# Substitutions in a nanobody against an HxlR family regulator

Target, a bacterial HxlR family transcriptional regulator: MQTWSAGWTAGSRGPLEGDSQGGAADRAREIVGRVGDKWTVAVVHALGNGPLRFTEIRRGVDGISQRMLTTTLRALERDGLVLRTVYPEIPPRVDYELTPVGRSLLDTLWLLMNWAVVHTEDIDRARREYDAK

Starting nanobody binder, numbered sequentially along the chain: QVQLQESGGGLVQAGGSLRLSCAASGSIDHIFAMGWYRQAPGKEREFVAAILGGGSTYYADSVKGRFTISRDNAKNTVYLQMNSLKPEDTAVYYCAVFRLSATLRVYWGQGTQVTVSS

In silico complex, binder last:
């Protein structure tokens, strides 16, 4: 099983369409897109066991660049999924950690992963039937 | 690579208890979740229980209140305490480890038989 892609949310016109502009449907679509973004998922997972510094997160997420981690953390902070705390030490210490809402997203990722595992045989069977046509 | 060592299965009378263990070794960094699935003869594999790195637990409806999952982080070992066992719980139980770094990988144990006699 390879990494998730964000293609699910692009151009979606499902039942979430038609809510107020910037409303619940828009936010739901955006969150579903984040579940498909491998850097977002990897960073949220890395923070699952408590606060980390930037360099610790980067070390824990294979292949992420400094620029991509910065962008990802900024987006997560903007959405209230990550809390950035600056401690007035010398030099200053900056920690990142999941908020309760961010923790809830990690739990939602579990549900999606379990769904995929439970349905692997159904999907494989459907693919074989399709490919045999 | 993650290696899984399962233990604790066996034969038990209905109403009895068993405790399954699964120790993970090898590339055990980045474990997202550990859990248990089961497969009875002629049936598809089904989810039983899981515990995430942060301690959140999940259970299939059929086992809620009877089974308890726990984890010893120092040993990278997950446990499944199975109480009030029913003949319907008879299956091969598989340990699963979800490792997430840049990609998701799922590792499976060899399975341990649990047989509940009526």
């Amino acid at each position: 099983m390879q990494t998730w892609s964000a293609g699910w949310t692009a151009g979606s016109r499902g039942p979430l369409e038609g809510d107020s502009q910037g409303g619940a449907a828009d936010r739901a679509r955006e969150i579903v897109g984040r579940v498909g973004d491998k850097w977002t998922v990897a960073v949220v997972h890395a923070l699952g066991n408590g606060p980390l510094r930037f360099t610790e997160i980067r070390r824990g997420v294979d292949g992420i660049s400094q620029r991509m981690l910065t962008t990802t953390l900024r987006a997560l902070e903007r959405d209230g999924l990550v809390l950035r705390t600056v401690y007035p030490e010398i030099p200053p210490r900056v920690d990142y950690e999941l908020t309760p809402v961010g923790r809830s997203l990690l739990d939602t990722l579990w549900l999606l992963m379990n769904w995929a595992v439970v349905h692997t045989e159904d999907i494989d069977r459907a693919r074989r039937e399709y490919d045999a046509k | 690579q993650v290696q899984l060592q399962e233990s604790g299965g066996g034969l038990v009378q209905a109403g009895g208890s068993l405790r399954l263990s699964c120790a993970a070794s090898g590339s055990i960094d980045h474990i997202f979740a550990m859990g248990w699935y089961r497969q009875a003869p002629g049936k598809e594999r089904e989810f039983v229980a899981a515990i995430l790195g942060g301690g959140s637990t999940y259970y299939a409806d059929s086992v809620k209140g009877r089974f308890t999952i726990s984890r010893d982080n120092a040993k990278n070992t997950v446990y499944l305490q199975m109480n009030s066992l029913k003949p319907e719980d008879t299956a091969v139980y598989y340990c699963a480890v979800f490792r997430l770094s840049a990609t998701l990988r799922v590792y499976w144990g060899q399975g341990t038989q649990v047989t509940v006699s009526s």

All structures and binding outcomes described here were computed, not measured.

Design 1. L104Y replaced a CDR3 leucine that rested against target Met113. Once it was introduced, the nanobody became a tighter predicted binder, and this design became the template. Tyr104 touched the same methionine, so the contacts did not explain the gain.

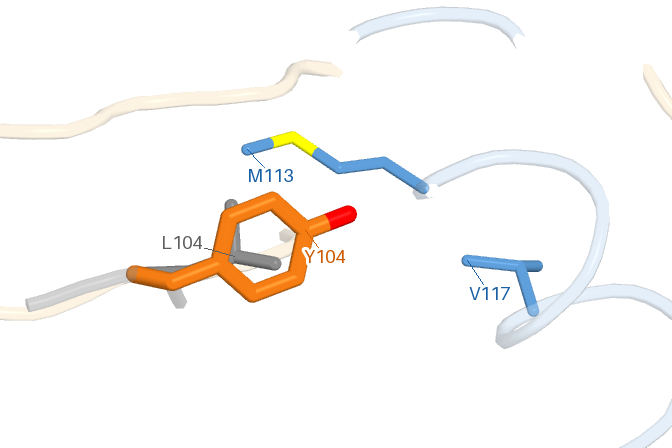
L104Y beside target Met113 and Val117, with the old side chain gray, the new one orange and target residues blue. Each close-up shows one of several predicted models, with close polar atoms joined by dashes; the description keeps to bonds found in a majority of the models.

Design 2. H30N+S101N+Y104L restored Leu104 beside target Met113 and replaced His30 (CDR1) and Ser101 (CDR3), which hydrogen-bonded to the target's Gly60 backbone and Asp62, respectively. Our calculations indicated that the combination favored complex formation, and it became the template. Asn30 made only faint contact, but Asn101 touched target Val61, bonded to Asp62 and reached the backbone of both Gly60 and Asp62. This network plausibly helped, although no substitution was isolated.

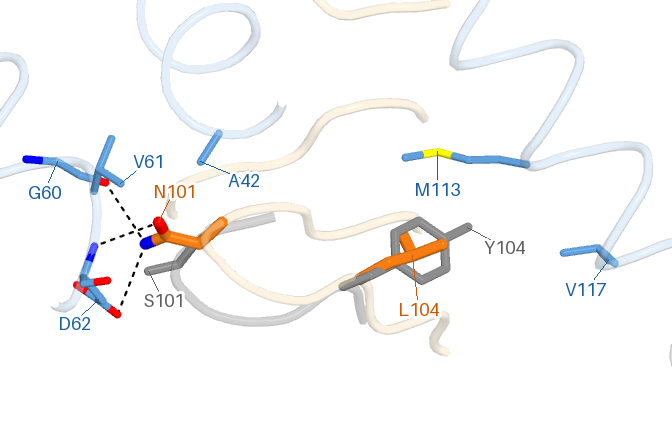
S101N and Y104L with target Gly60, Val61, Asp62 and Met113.

Design 3. N101T removed the asparagine bonded to target Gly60 and Asp62. The variant was annotated as affinity-lowering in the predictions. Thr101 only grazed target Ala42; its short, branched side chain probably could not reproduce the amide's hydrogen bonds.

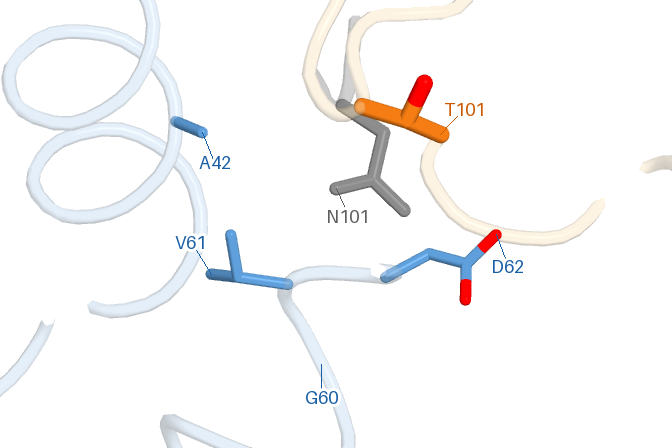
N101T with target Ala42, Gly60, Val61 and Asp62.

Design 4. Y58K+L100Y+N101Y changed Asn101, along with Tyr58 (CDR2), which touched target Trp110 and hydrogen-bonded to Asp107, and Leu100 (CDR3), which contacted target Val41, His45 and Met113. For predicted binding, the combination was harmful. Lys58 kept only Trp110, Tyr100 lay against Ala42 and His45, and Tyr101 against Arg59 and Gly60. All three positions lost their hydrogen bonds, a likely cost.

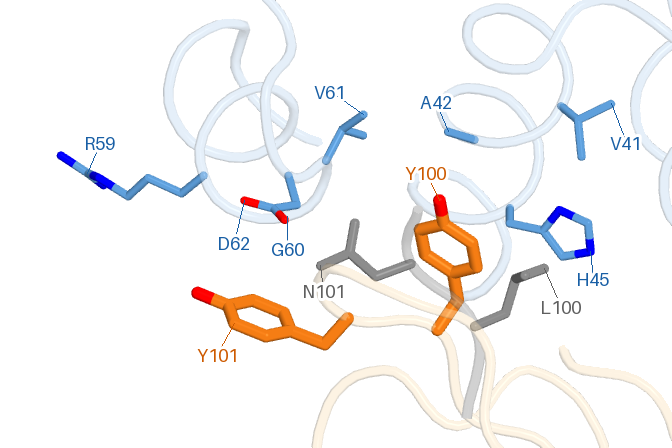
L100Y and N101Y with target Val41, Ala42, His45 and Arg59 through Asp62.

Design 5. F98G+N101K+V106E altered Asn101 and two other CDR3 residues: Phe98, which covered target Trp110, Met113 and Val117, and Val106, which brushed Val117. With these introduced, the nanobody became a far weaker predicted binder and could not be placed reliably on the target. Losing the ring and adding charges near a nonpolar surface may both have contributed.

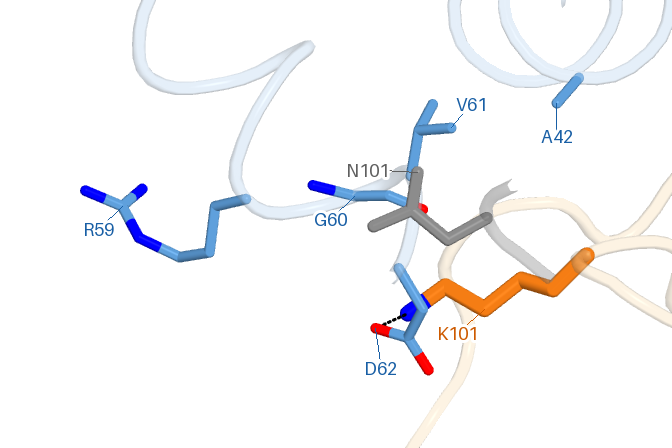
N101K with target Ala42 and Arg59 through Asp62.

Design 6. Y58V+L104D replaced the tyrosine at target Asp107 and Trp110 and the leucine at Met113. Our calculations indicated that the pair strongly disfavored complex formation. Val58 retained Trp110 but lost Asp107, while Asp104 set a carboxylate against the nonpolar methionine. Either could have been costly.

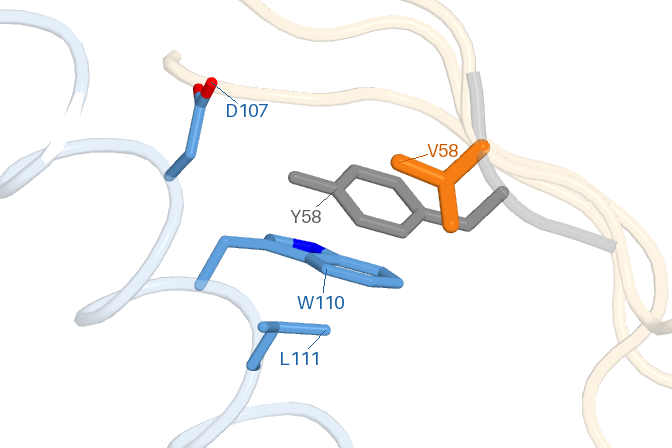
Y58V with target Asp107, Trp110 and Leu111.

Design 7. I31L+G53D changed Ile31 (CDR1), whose backbone bonded to target His45, and Gly53 (CDR2), which scarcely reached target Asn49. The variant was predicted to be affinity-lowering. Leu31 preserved the backbone bond and Asp53 added a hydrogen bond to Asn49, so the contacts did not account for the decline.

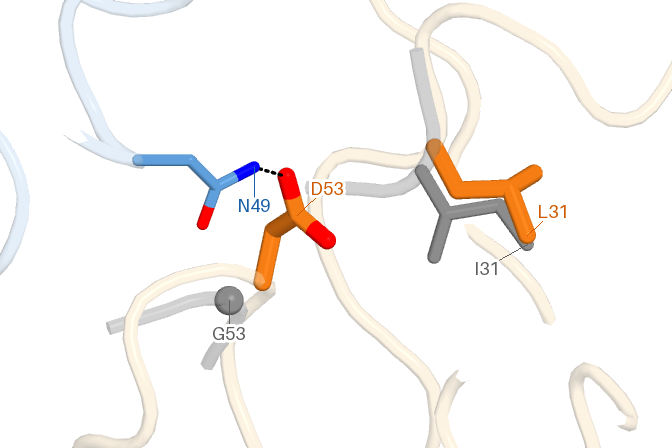
I31L and G53D with target Asn49.

Design 8. F98L replaced the ring lying across target Trp110, Met113 and Val117. For binding to the target, it was computed to be harmful. Leu98 kept only Val117, the nanobody shifted, and its Phe32 lost target Leu106 and Leu109. Leucine was apparently too small to span this patch.

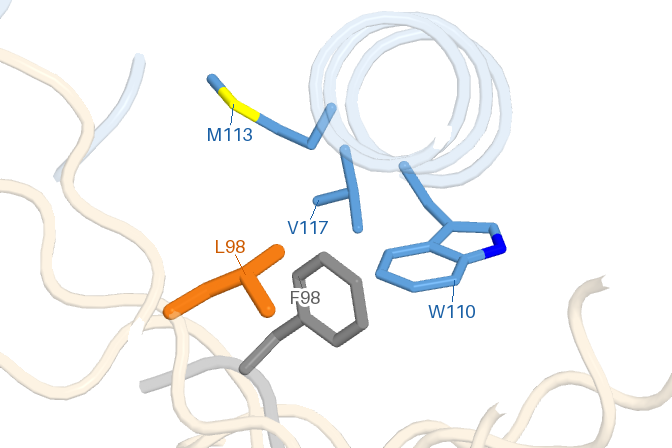
F98L with target Trp110, Met113 and Val117.

Design 9. L52F enlarged a CDR2 residue that leaned on target Trp110. Once it was introduced, predicted binding became far weaker, and no dependable model of the complex emerged. A rigid phenyl ring may not have fitted beside the tryptophan.

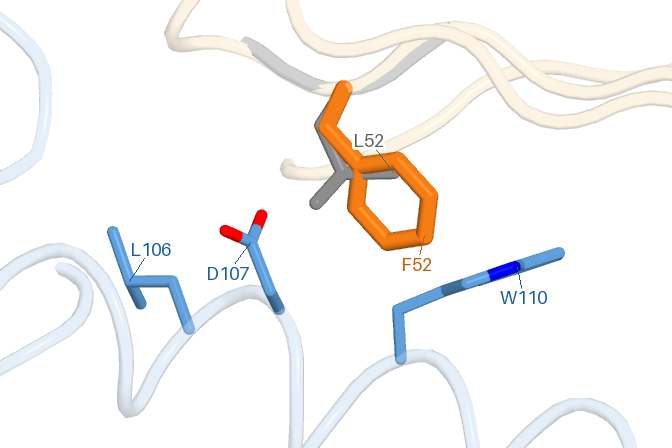
L52F laid onto the template's pose, with target Leu106, Asp107 and Trp110.

Design 10. A33I changed a CDR1 alanine that also touched target Trp110. Our calculations indicated that it strongly disfavored complex formation. Ile33 still met the tryptophan, but neighboring Phe32 lost target Leu106, Leu109 and Trp110. The branched side chain probably crowded that ring out of position.

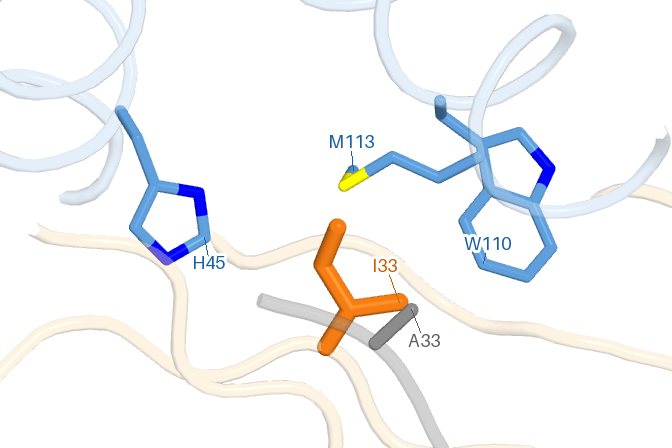
A33I with target His45, Trp110 and Met113.

Design 11. D29F+Y58F changed Asp29 (CDR1), which had no persistent target contact, and removed the Tyr58 hydroxyl bonded to target Asp107. The variant was annotated as roughly affinity-preserving in the predictions, and the template was unchanged. Phe29 found no steady partner either, while Phe58 contacted target Asp107, Trp110 and Leu111, suggesting that the ring mattered more than the hydrogen bond.

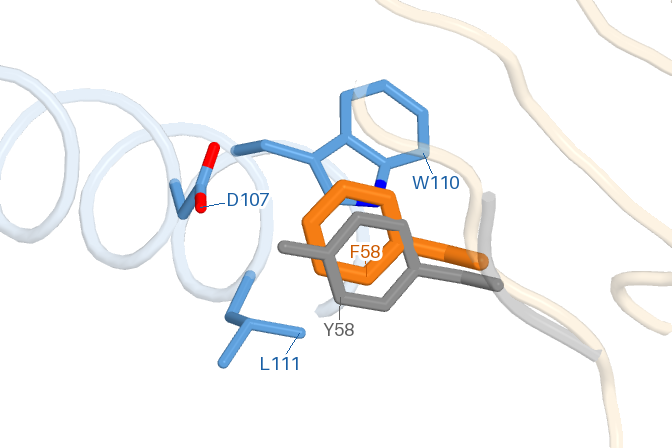
Y58F with target Asp107, Trp110 and Leu111.

Design 12. L52W+L100W enlarged the leucine at target Trp110 and the one at Val41, His45 and Met113. For predicted binding, the pair was very harmful. Trp52 reached target His45, Leu106 and Trp110, but Trp100 touched only Val41 and Ala42, and the nanobody's Phe32 lost target Leu106 and Leu109. The bulky indoles likely disrupted a close fit.

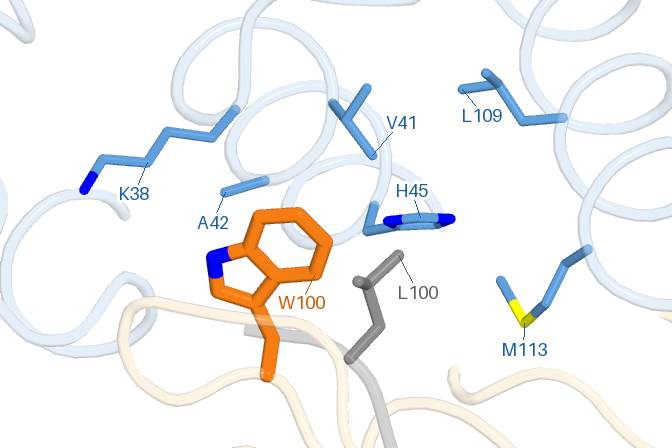
L100W with target Lys38, Val41, Ala42, His45, Leu109 and Met113.

Design 13. F32L+Y58D+F98Y changed Tyr58 and Phe98, both on target Trp110, and Phe32 (CDR1), which sat among target His45, Leu106, Leu109, Trp110 and Met113. With these introduced, the nanobody became a far weaker predicted binder. Leu32 retained only His45, Asp58 bonded to Trp110 instead of Asp107, and Tyr98 lost Met113. Reduced nonpolar packing was a likely cause, though it could not be assigned to one substitution.

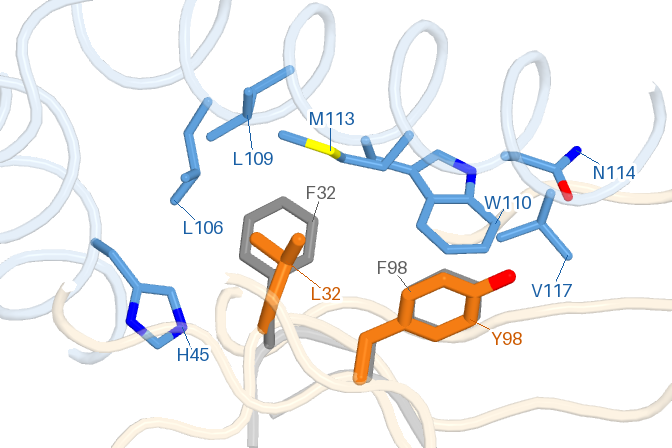
F32L and F98Y with target His45, Leu106, Leu109, Trp110, Met113 and Val117.

Design 14. L52D put an acid in place of the leucine against target Trp110. Our calculations indicated that it strongly disfavored complex formation, leaving the binding mode uncertain. The carboxylate presumably sacrificed nonpolar contact and may have been repelled by target Asp107.

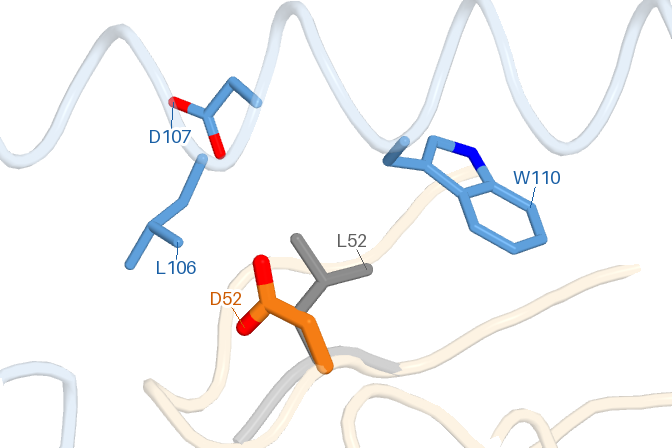
L52D laid onto the template's pose, with target Leu106, Asp107 and Trp110.

Design 15. N30S+R105K changed Asn30, which grazed target His45 and Gly60, and Arg105 (CDR3), which had no lasting target contact. The variant was predicted to be affinity-enhancing and became the template. Neither new residue gained a contact, and Asn101 lost its bond to the target Asp62 side chain, leaving the improvement unexplained.

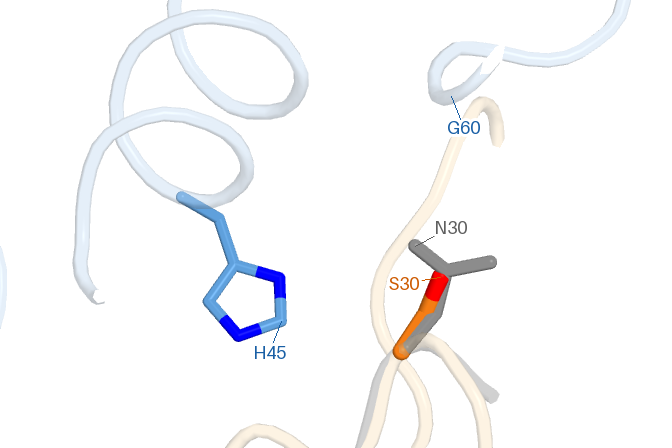
N30S with target His45 and Gly60.

Design 16. L52I+L104I converted the leucines at target Trp110 and Met113 to their isomer. For binding to the target, the pair was computed to be harmful. Both contacts persisted and Ile52 added target Leu106, but the nanobody's Leu100 lost Met113. Branching nearer the backbone may have disturbed the fit.

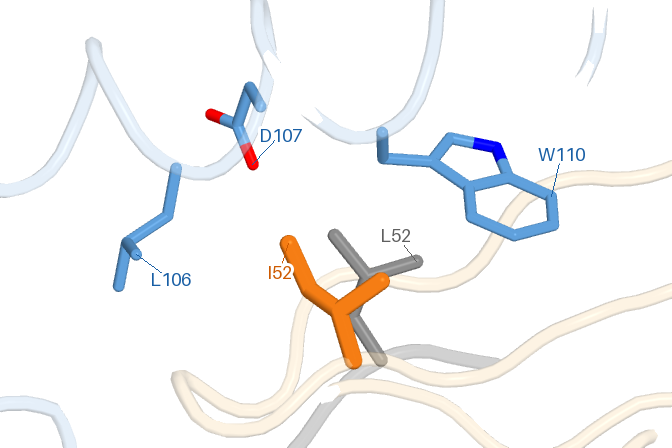
L52I with target Leu106, Asp107 and Trp110.

Design 17. S30N+Y58F restored asparagine where Ser30 brushed target His45 and Gly60, and removed the hydroxyl bonded to target Asp107. Once these were introduced, predicted binding was neither appreciably tighter nor weaker, and the template was kept. Asn30 remained peripheral and Phe58 lay against target Asp107, Trp110 and Leu111, again suggesting a dispensable hydroxyl.

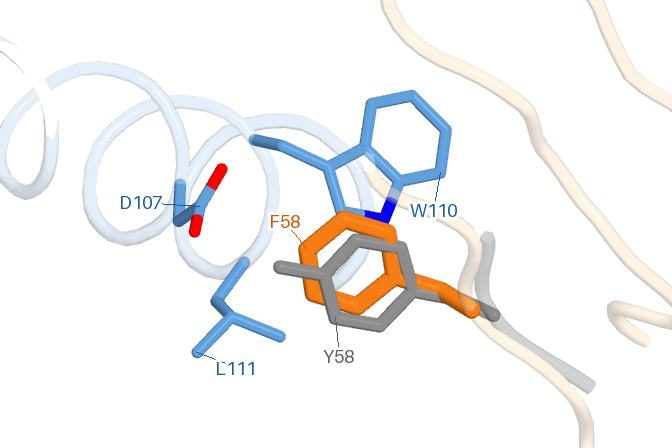
Y58F with target Asp107, Trp110 and Leu111.

Design 18. Y58M replaced the tyrosine that bonded to target Asp107 and touched Trp110 and Leu111. Our calculations indicated that it strongly disfavored complex formation. Met58 reached the same residues as Phe58 had, although the nanobody's Leu100 lost target Met113. A flat, rigid ring probably suited this surface better than a flexible chain.

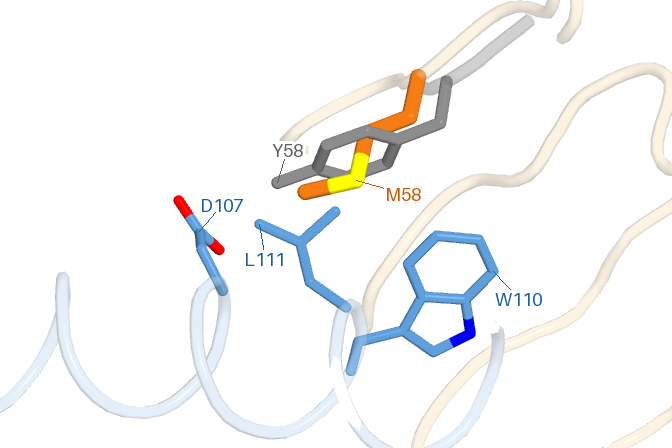
Y58M with target Asp107, Trp110 and Leu111.

Design 15 was the best overall. It differed from the start by H30S+S101N+R105K and was predicted to bind far better, with a confidently modelled interface.

Final nanobody: QVQLQESGGGLVQAGGSLRLSCAASGSIDSIFAMGWYRQAPGKEREFVAAILGGGSTYYADSVKGRFTISRDNAKNTVYLQMNSLKPEDTAVYYCAVFRLNATLKVYWGQGTQVTVSS

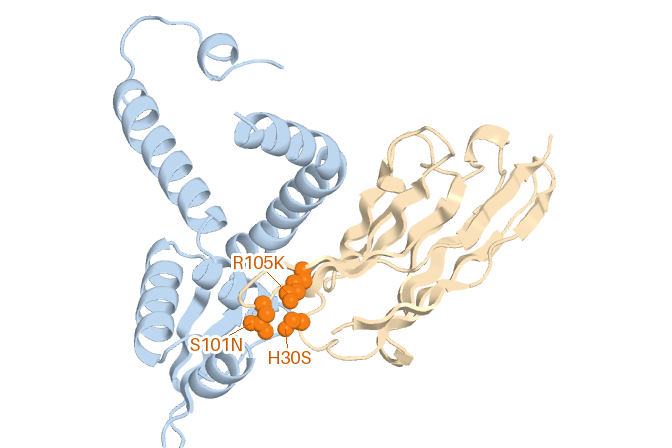
The final complex, with the target pale blue, the nanobody pale orange and side chains differing from the start shown as orange spheres.

Overall, the predictions favored a close, nonpolar fit to the target helix bearing Trp110, Met113 and Val117, and to nearby His45. On the nanobody, this meant phenylalanine at 32 and 98, a small alanine at 33, leucine at 52 and 100, a hydrophobic residue at 104, and tyrosine or phenylalanine at 58. Evidence for 32 and 100 came only from combined substitutions. Asparagine was favored at 101, where it bonded to the target backbone at Gly60 and Asp62. Framework Tyr37, Phe47 and Trp108 also contacted the Trp110 helix but were not varied.

The predictions argued against extra bulk at nanobody positions 33, 52 and 100, loss of the rings at 32, 58 and 98, and charges on the nonpolar face. Added contacts alone did not ensure better predicted binding, and designs that pulled the nanobody's Phe32 away from target Leu106 and Leu109 consistently fared worse.